Designing a minibinder for 5-hydroxyisourate hydrolase

The target is 5-hydroxyisourate hydrolase from Basidiomycota.

Target sequence: MPPARPPQSPITCHVLDSTSGKPAPDMRIRLDRLNTTGFVLQSQGVTDNDGRCSTLLPPGTVLEVGIFKITFFTSEYFTKRGILSFYPFVEIPFEVKSAEEHYHIPCLLSPYSYTTYRGS

Starting binder sequence: GNGPVLVTHAVDQKAAVEDHGKHLYMMLGDEKEFNRFADAIAAQLSPKARKEFQKLVDELKSGKVKSLEEARQKMKALYEKVLRMEQQ

All structures and binding outcomes described here are computer predictions, not laboratory measurements.

1. The mutation F37K is expected to reduce affinity sharply. In the binder's second helix, F37 lies against target L108 and Y117. Lysine still reaches both, but it puts a charge where an aromatic ring met a largely nonpolar surface, which is the likely cost. The binder's first helix also loses hydrogen bonds to target S110 and T115 and a contact with S18. New contacts from binder E33 to target H104 and from binder R36 to target Y117 do not compensate, and the starting sequence remains the working design.

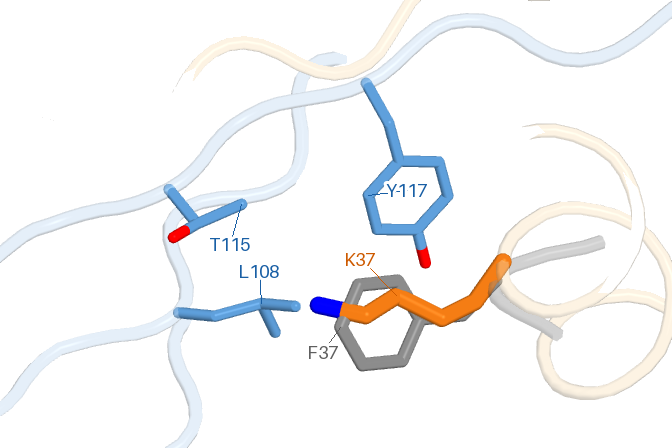
F37K beside target L108, T115 and Y117, with the old side chain in gray, the new one in orange and the target's residues in blue. Here and below, any dashes link polar atoms that lie close in one sampled model; the text counts only contacts that most of the models share.

2. H20W, in the binder's first helix, is expected to enhance affinity. Histidine forms a hydrogen bond to target T115, and tryptophan, which also has a ring NH, preserves it. Nearby, binder H23 gains a contact with target L16. The larger ring may help seat the helix against the target while keeping the polar link. This mutant becomes the working design.

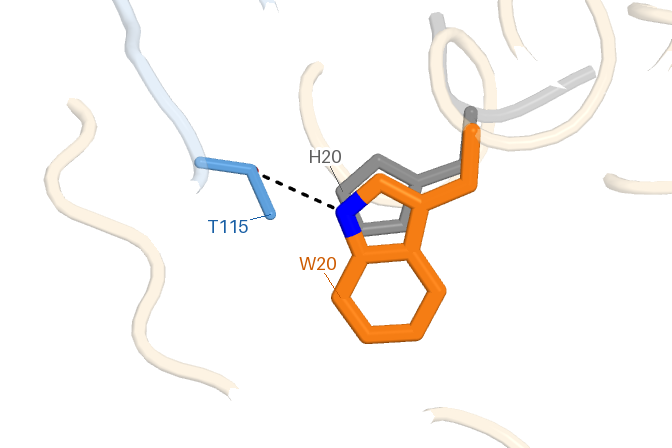
H20W shown with target T115.

3. With R36D, predicted affinity stays about the same. The arginine, in the binder's second helix, only grazes target Y117 and G119, whereas aspartate hydrogen bonds to the side chain and backbone of target S120. Binder K32 also bonds to S120, and binder D19 and K22 add contacts with target S18. In exchange, binder P4 leaves S120, and the hydrogen bonds from binder V5 to target R118 and from binder D19 to target S110 disappear. Gains and losses seem to cancel, and R36 is retained.

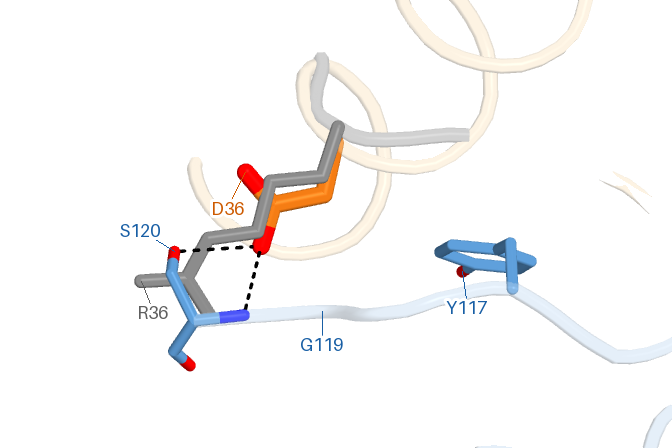
R36D with target Y117, G119 and S120.

4. E33Q is expected to leave affinity essentially unchanged. From the binder's second helix, E33 forms a salt bridge with target R52 and both touches and hydrogen bonds to target H14. Neutral glutamine gives these up and bonds to target Y117 instead. Binder R36 settles against target Y117 and G119, while binder L6 and A40 lose touch with Y117. The salt bridge appears dispensable, but the mutation offers no advantage and is not adopted.

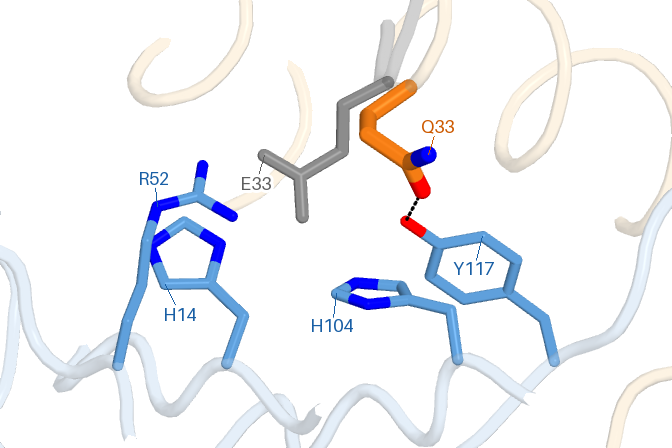
E33Q among target H14, R52, H104 and Y117.

5. A reduction in affinity is expected for K22G. Binder K22, in the first helix, rests against target S18, and glycine has no side chain with which to maintain that contact. Glycine also tends to destabilize helices, so both effects may contribute. Added contacts from binder R36 and D39 to target G119 and S120 do not make up the difference. The lysine stays.

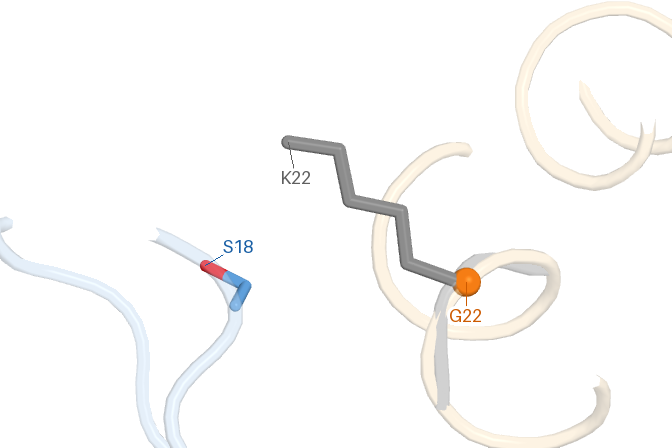
K22G at binder position 22, next to target S18.

6. A10L is expected to reduce affinity greatly. A10 belongs to the binder strand that pairs with a target strand through backbone hydrogen bonds. Its methyl group sits against target S113, and its backbone bonds to target Y87. Leucine keeps the Y87 bond but loses the S113 contact despite being larger, which suggests that the space fits only a small side chain. The working design keeps alanine.

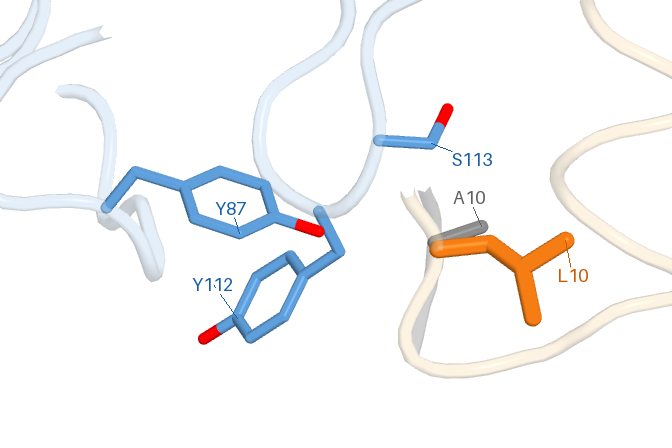
A10L with target Y87, Y112 and S113.

7. For E33M, little change in affinity is expected. Methionine still lies against target H14, but the hydrogen bond to H14 and the salt bridge to target R52 are gone, and binder M27 loses contact with target Y117. As with glutamine, removing the charge carries no clear penalty, so these polar interactions probably contribute little overall. E33 remains in place.

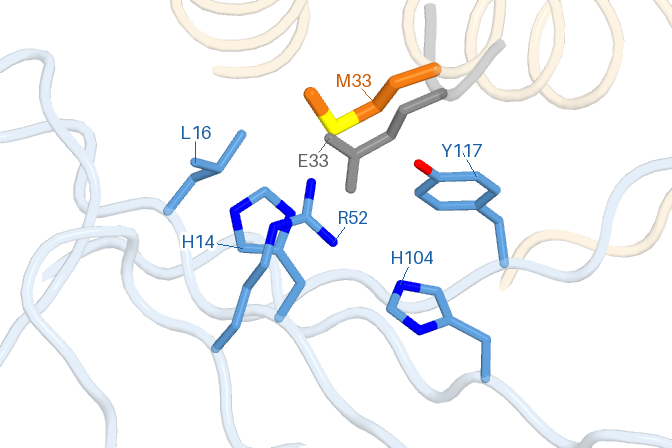
E33M surrounded by target H14, L16, R52, H104 and Y117.

8. Introducing L6F into the binder's strand is expected to reduce affinity. Leucine touches both target T115 and Y117, while phenylalanine touches only T115. Binder M27 also loses Y117, and binder P4 loses target S120. Both side chains are hydrophobic, so the trouble is probably shape: a broad, rigid ring may fit here less well than a branched aliphatic group. The mutant is set aside.

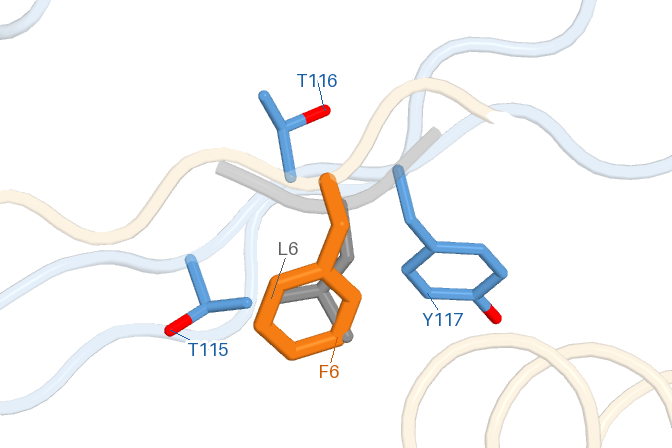
L6F alongside target T115, T116 and Y117.

9. M26L is also expected to reduce affinity. Extending from the binder's first helix, the flexible methionine covers target L16, D17, S18, G21 and K22. Leucine reaches only L16 and G21. Binder D19 trades its hydrogen bond to target S110 for a contact with S18, and binder K22 gains a bond to the S18 backbone. Leucine's shape may suit this patch less well, although the contacts do not show which change matters. M26 is kept.

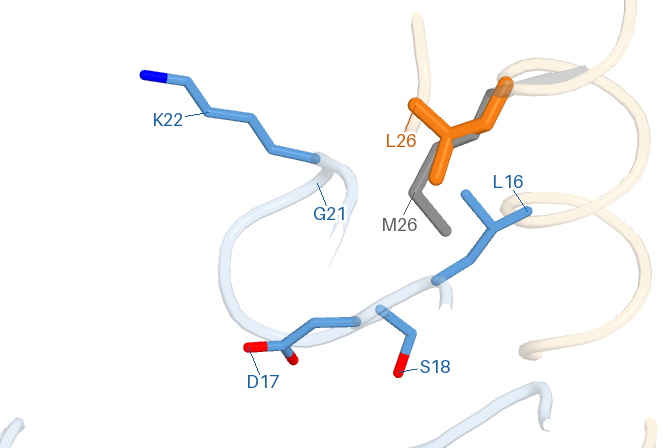
M26L facing target L16, D17, S18, G21 and K22.

10. No appreciable change in affinity is expected from H9S. In the binder's strand, H9 uses its backbone to hydrogen bond with target Y87 and Y114, and it also rests against Y114. Serine preserves all of this and adds another hydrogen bond to Y87. The extra bond brings no evident benefit, perhaps because a polar group at this site could bond to water just as well. The working design retains H9.

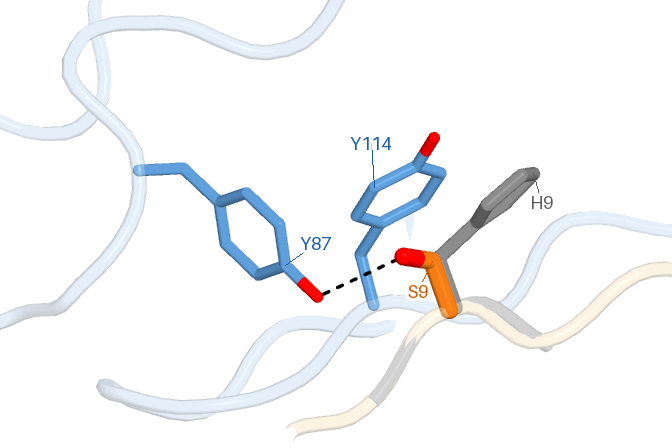
H9S with target Y87 and Y114.

11. K22H is expected to cause a large reduction in affinity. Histidine replaces the binder lysine's contact against target S18 with a hydrogen bond to the S18 backbone. Binder D19 gains contact with S18, while binder M26 loses target D17 and S18. These shifts do not readily explain so large a drop. Taken with the glycine mutant, the result suggests that lysine's long, flexible, helix-friendly side chain suits this position, and it is retained.

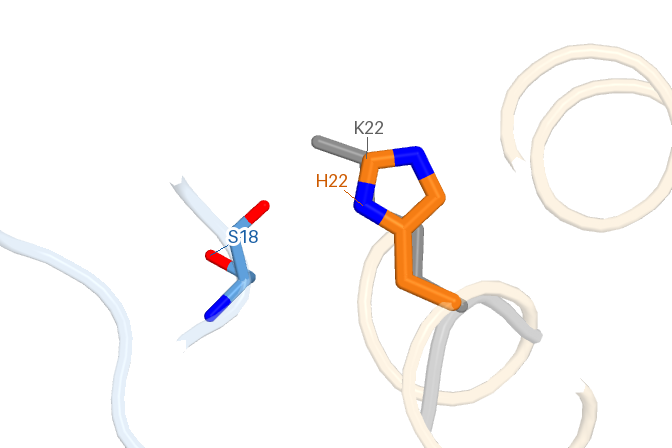
K22H in the binder, beside target S18.

12. The charge reversal K76E is expected to have almost no effect on affinity. Position 76 lies in the binder's fourth helix, and neither lysine nor glutamate makes lasting contact with the target. An unchanged prediction is reasonable for a residue outside the interface. The mutation is not carried forward.

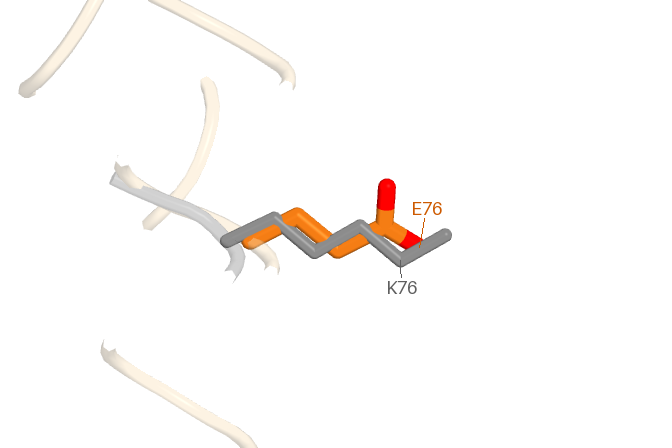
K76E, with no target residue close enough to be drawn.

13. Affinity is expected to fall with F37Y. Tyrosine keeps phenylalanine's contacts with target L108 and Y117. Elsewhere, binder H23 gains a hydrogen bond to the backbone of target L109, and binder M26 loses target S18. The added hydroxyl finds no bonding partner on the target and may be costly to bury. Tyrosine and lysine together point to a preference for a fully nonpolar side chain, so F37 stays.

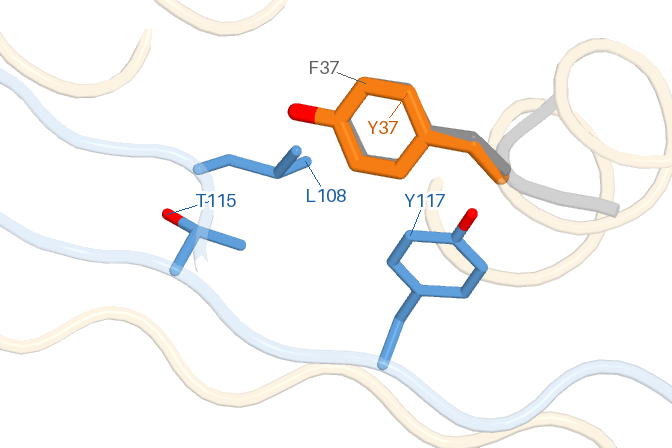
F37Y with target L108, T115 and Y117.

14. R36Y is expected to reduce affinity. Where arginine merely brushes target Y117 and G119, tyrosine lies against both and hydrogen bonds to the G119 backbone. The contacts look richer and do not explain the decline. With the neutral result for aspartate, this shows that adding contacts near the end of the target chain need not improve the prediction. The working design keeps R36.

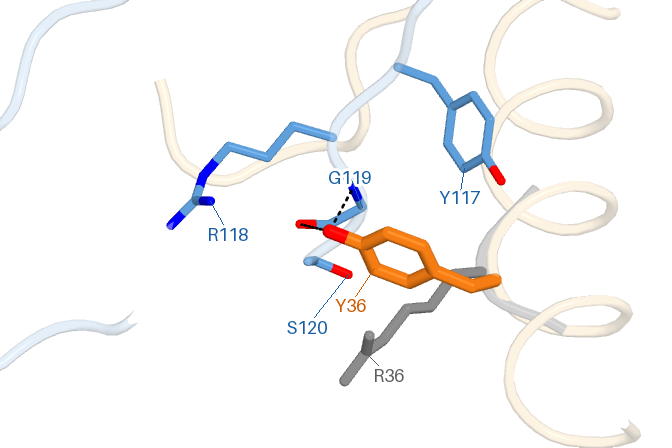
R36Y near target Y117, R118, G119 and S120.

15. H9V leaves the expected affinity about where it was. Valine maintains the backbone pairing and the contact with target Y114, and it touches target Y87 in place of the earlier backbone hydrogen bond. Histidine, serine and valine perform alike despite their different chemistry, which suggests that position 9 contributes mainly through strand pairing. The mutation is not adopted.

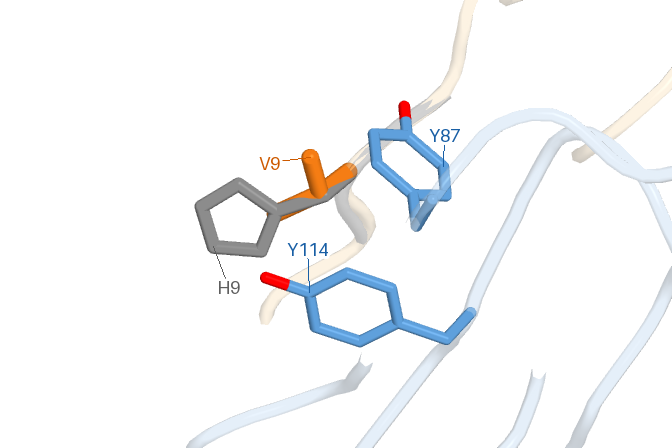
H9V next to target Y87 and Y114.

16. Shortening the acidic side chain with E33D is expected to make little difference to affinity. Aspartate keeps the salt bridge with target R52 but no longer engages target H14. Glutamine, methionine and aspartate each give up different parts of glutamate's interactions without a clear cost, so none of those interactions appears essential. The working design is unchanged.

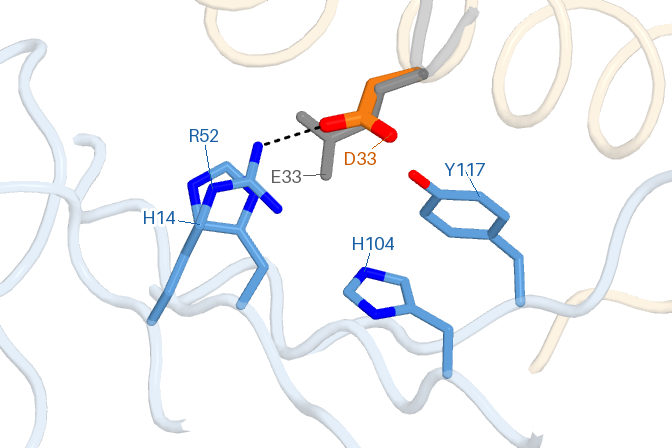
E33D with target H14, R52, H104 and Y117.

17. A steep reduction in affinity is expected from A16Q. Binder A16, in the first helix, only just reaches target S113, whereas glutamine presses against it. Binder T8 gains contacts with target T115 and the Y114 backbone, and binder D19 gains one with target S18. The added contacts do not account for the loss. One possibility is crowding, since enlarging binder A10, which also faces S113, is similarly costly. A16 is retained.

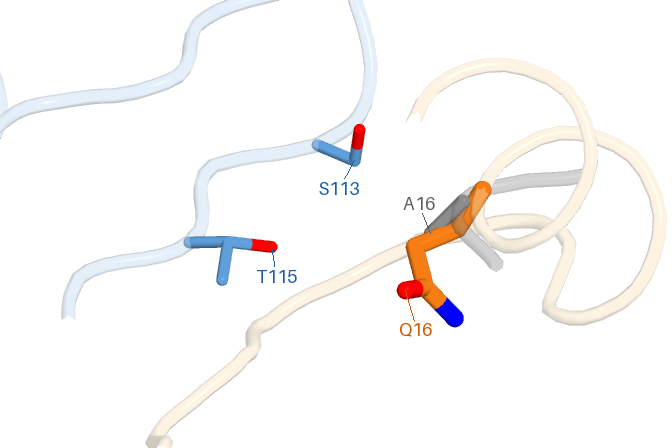
A16Q beside target S113 and T115.

18. M26I is expected to leave affinity roughly level. Isoleucine gives up methionine's contacts with target D17 and S18 but keeps target L16, G21 and K22. Leucine, which lowers the prediction, also loses target K22. Reaching that residue may therefore matter more than covering D17 and S18, though the leucine mutant shifts other contacts too. With no gain on offer, methionine stays.

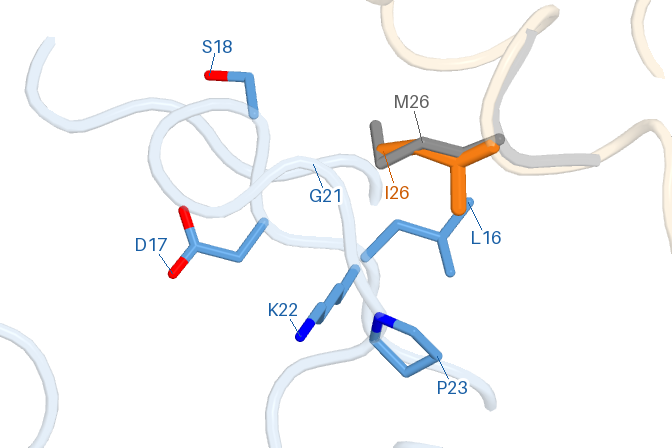
M26I against target L16, D17, S18, G21, K22 and P23.

19. H23F is expected to enhance affinity. In the binder's first helix, H23 contacts target L16, S18 and L108. Phenylalanine keeps these and also lies against target L109. Binder K22 gains a hydrogen bond to the S18 backbone, while binder M26 loses contact with S18. A nonpolar ring probably suits this leucine-rich surface better than a polar imidazole, which must shed water to sit there. This mutant becomes the working design.

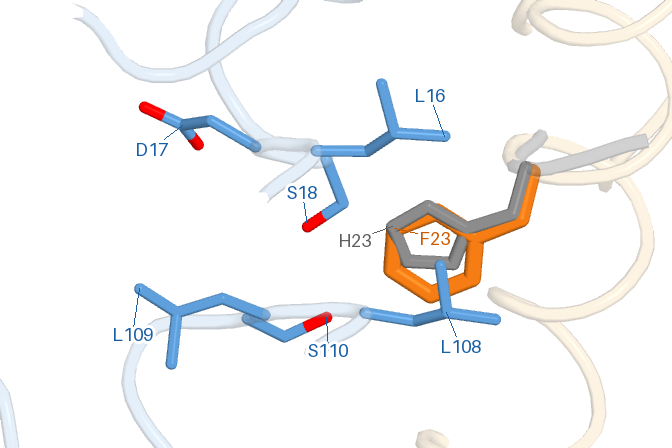
H23F among target L16, D17, S18, L108, L109 and S110.

The best design overall carries H20W and H23F. Its predicted affinity is far higher than that of the starting binder, and its interface is modelled with confidence.

Final binder sequence: GNGPVLVTHAVDQKAAVEDWGKFLYMMLGDEKEFNRFADAIAAQLSPKARKEFQKLVDELKSGKVKSLEEARQKMKALYEKVLRMEQQ

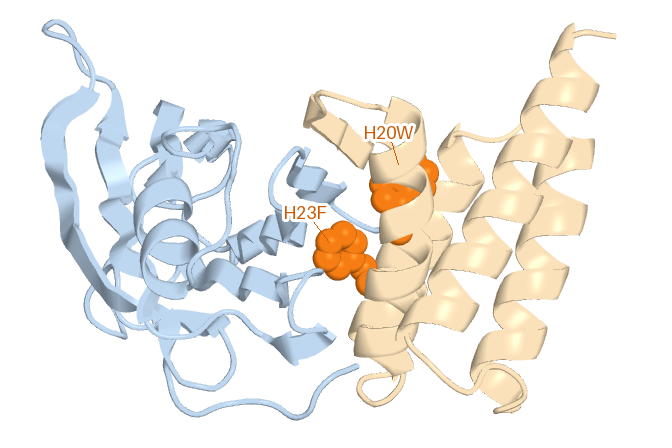
The whole final complex, with the target in pale blue, the binder in pale orange and the side chains that differ from the start as orange spheres.

The predictions favor a binder that pairs a strand with this target and covers the adjoining nonpolar surface with helices. Binder V5, V7, H9 and V11 form backbone hydrogen bonds with target R118, T116, Y114 and Y112, respectively. Along this strand, position 6 does better with leucine than with phenylalanine, while position 9 accepts varied side chains. Binder positions 10 and 16, both facing target S113, favor alanine and fare much worse with the larger residues tried.

On the helices, the predictions favor phenylalanine at binder positions 23 and 37, covering target L16, L108, L109 and Y117. A charge or a hydroxyl at 37 is best avoided. Position 20 favors tryptophan, a large ring that can still hydrogen bond to target T115. Position 22 prefers lysine to glycine or histidine beside target S18, and position 26 prefers methionine or isoleucine to leucine against target L16, G21 and K22.

Binder position 33 is tolerant, and reversing the charge at 36 or 76 makes little predicted difference, although tyrosine at 36 is disfavored. Across these mutants, the predictions favor well-fitted aromatic side chains at 20, 23 and 37, and give no reason to add bulk or hydrogen bonds simply to make more contact.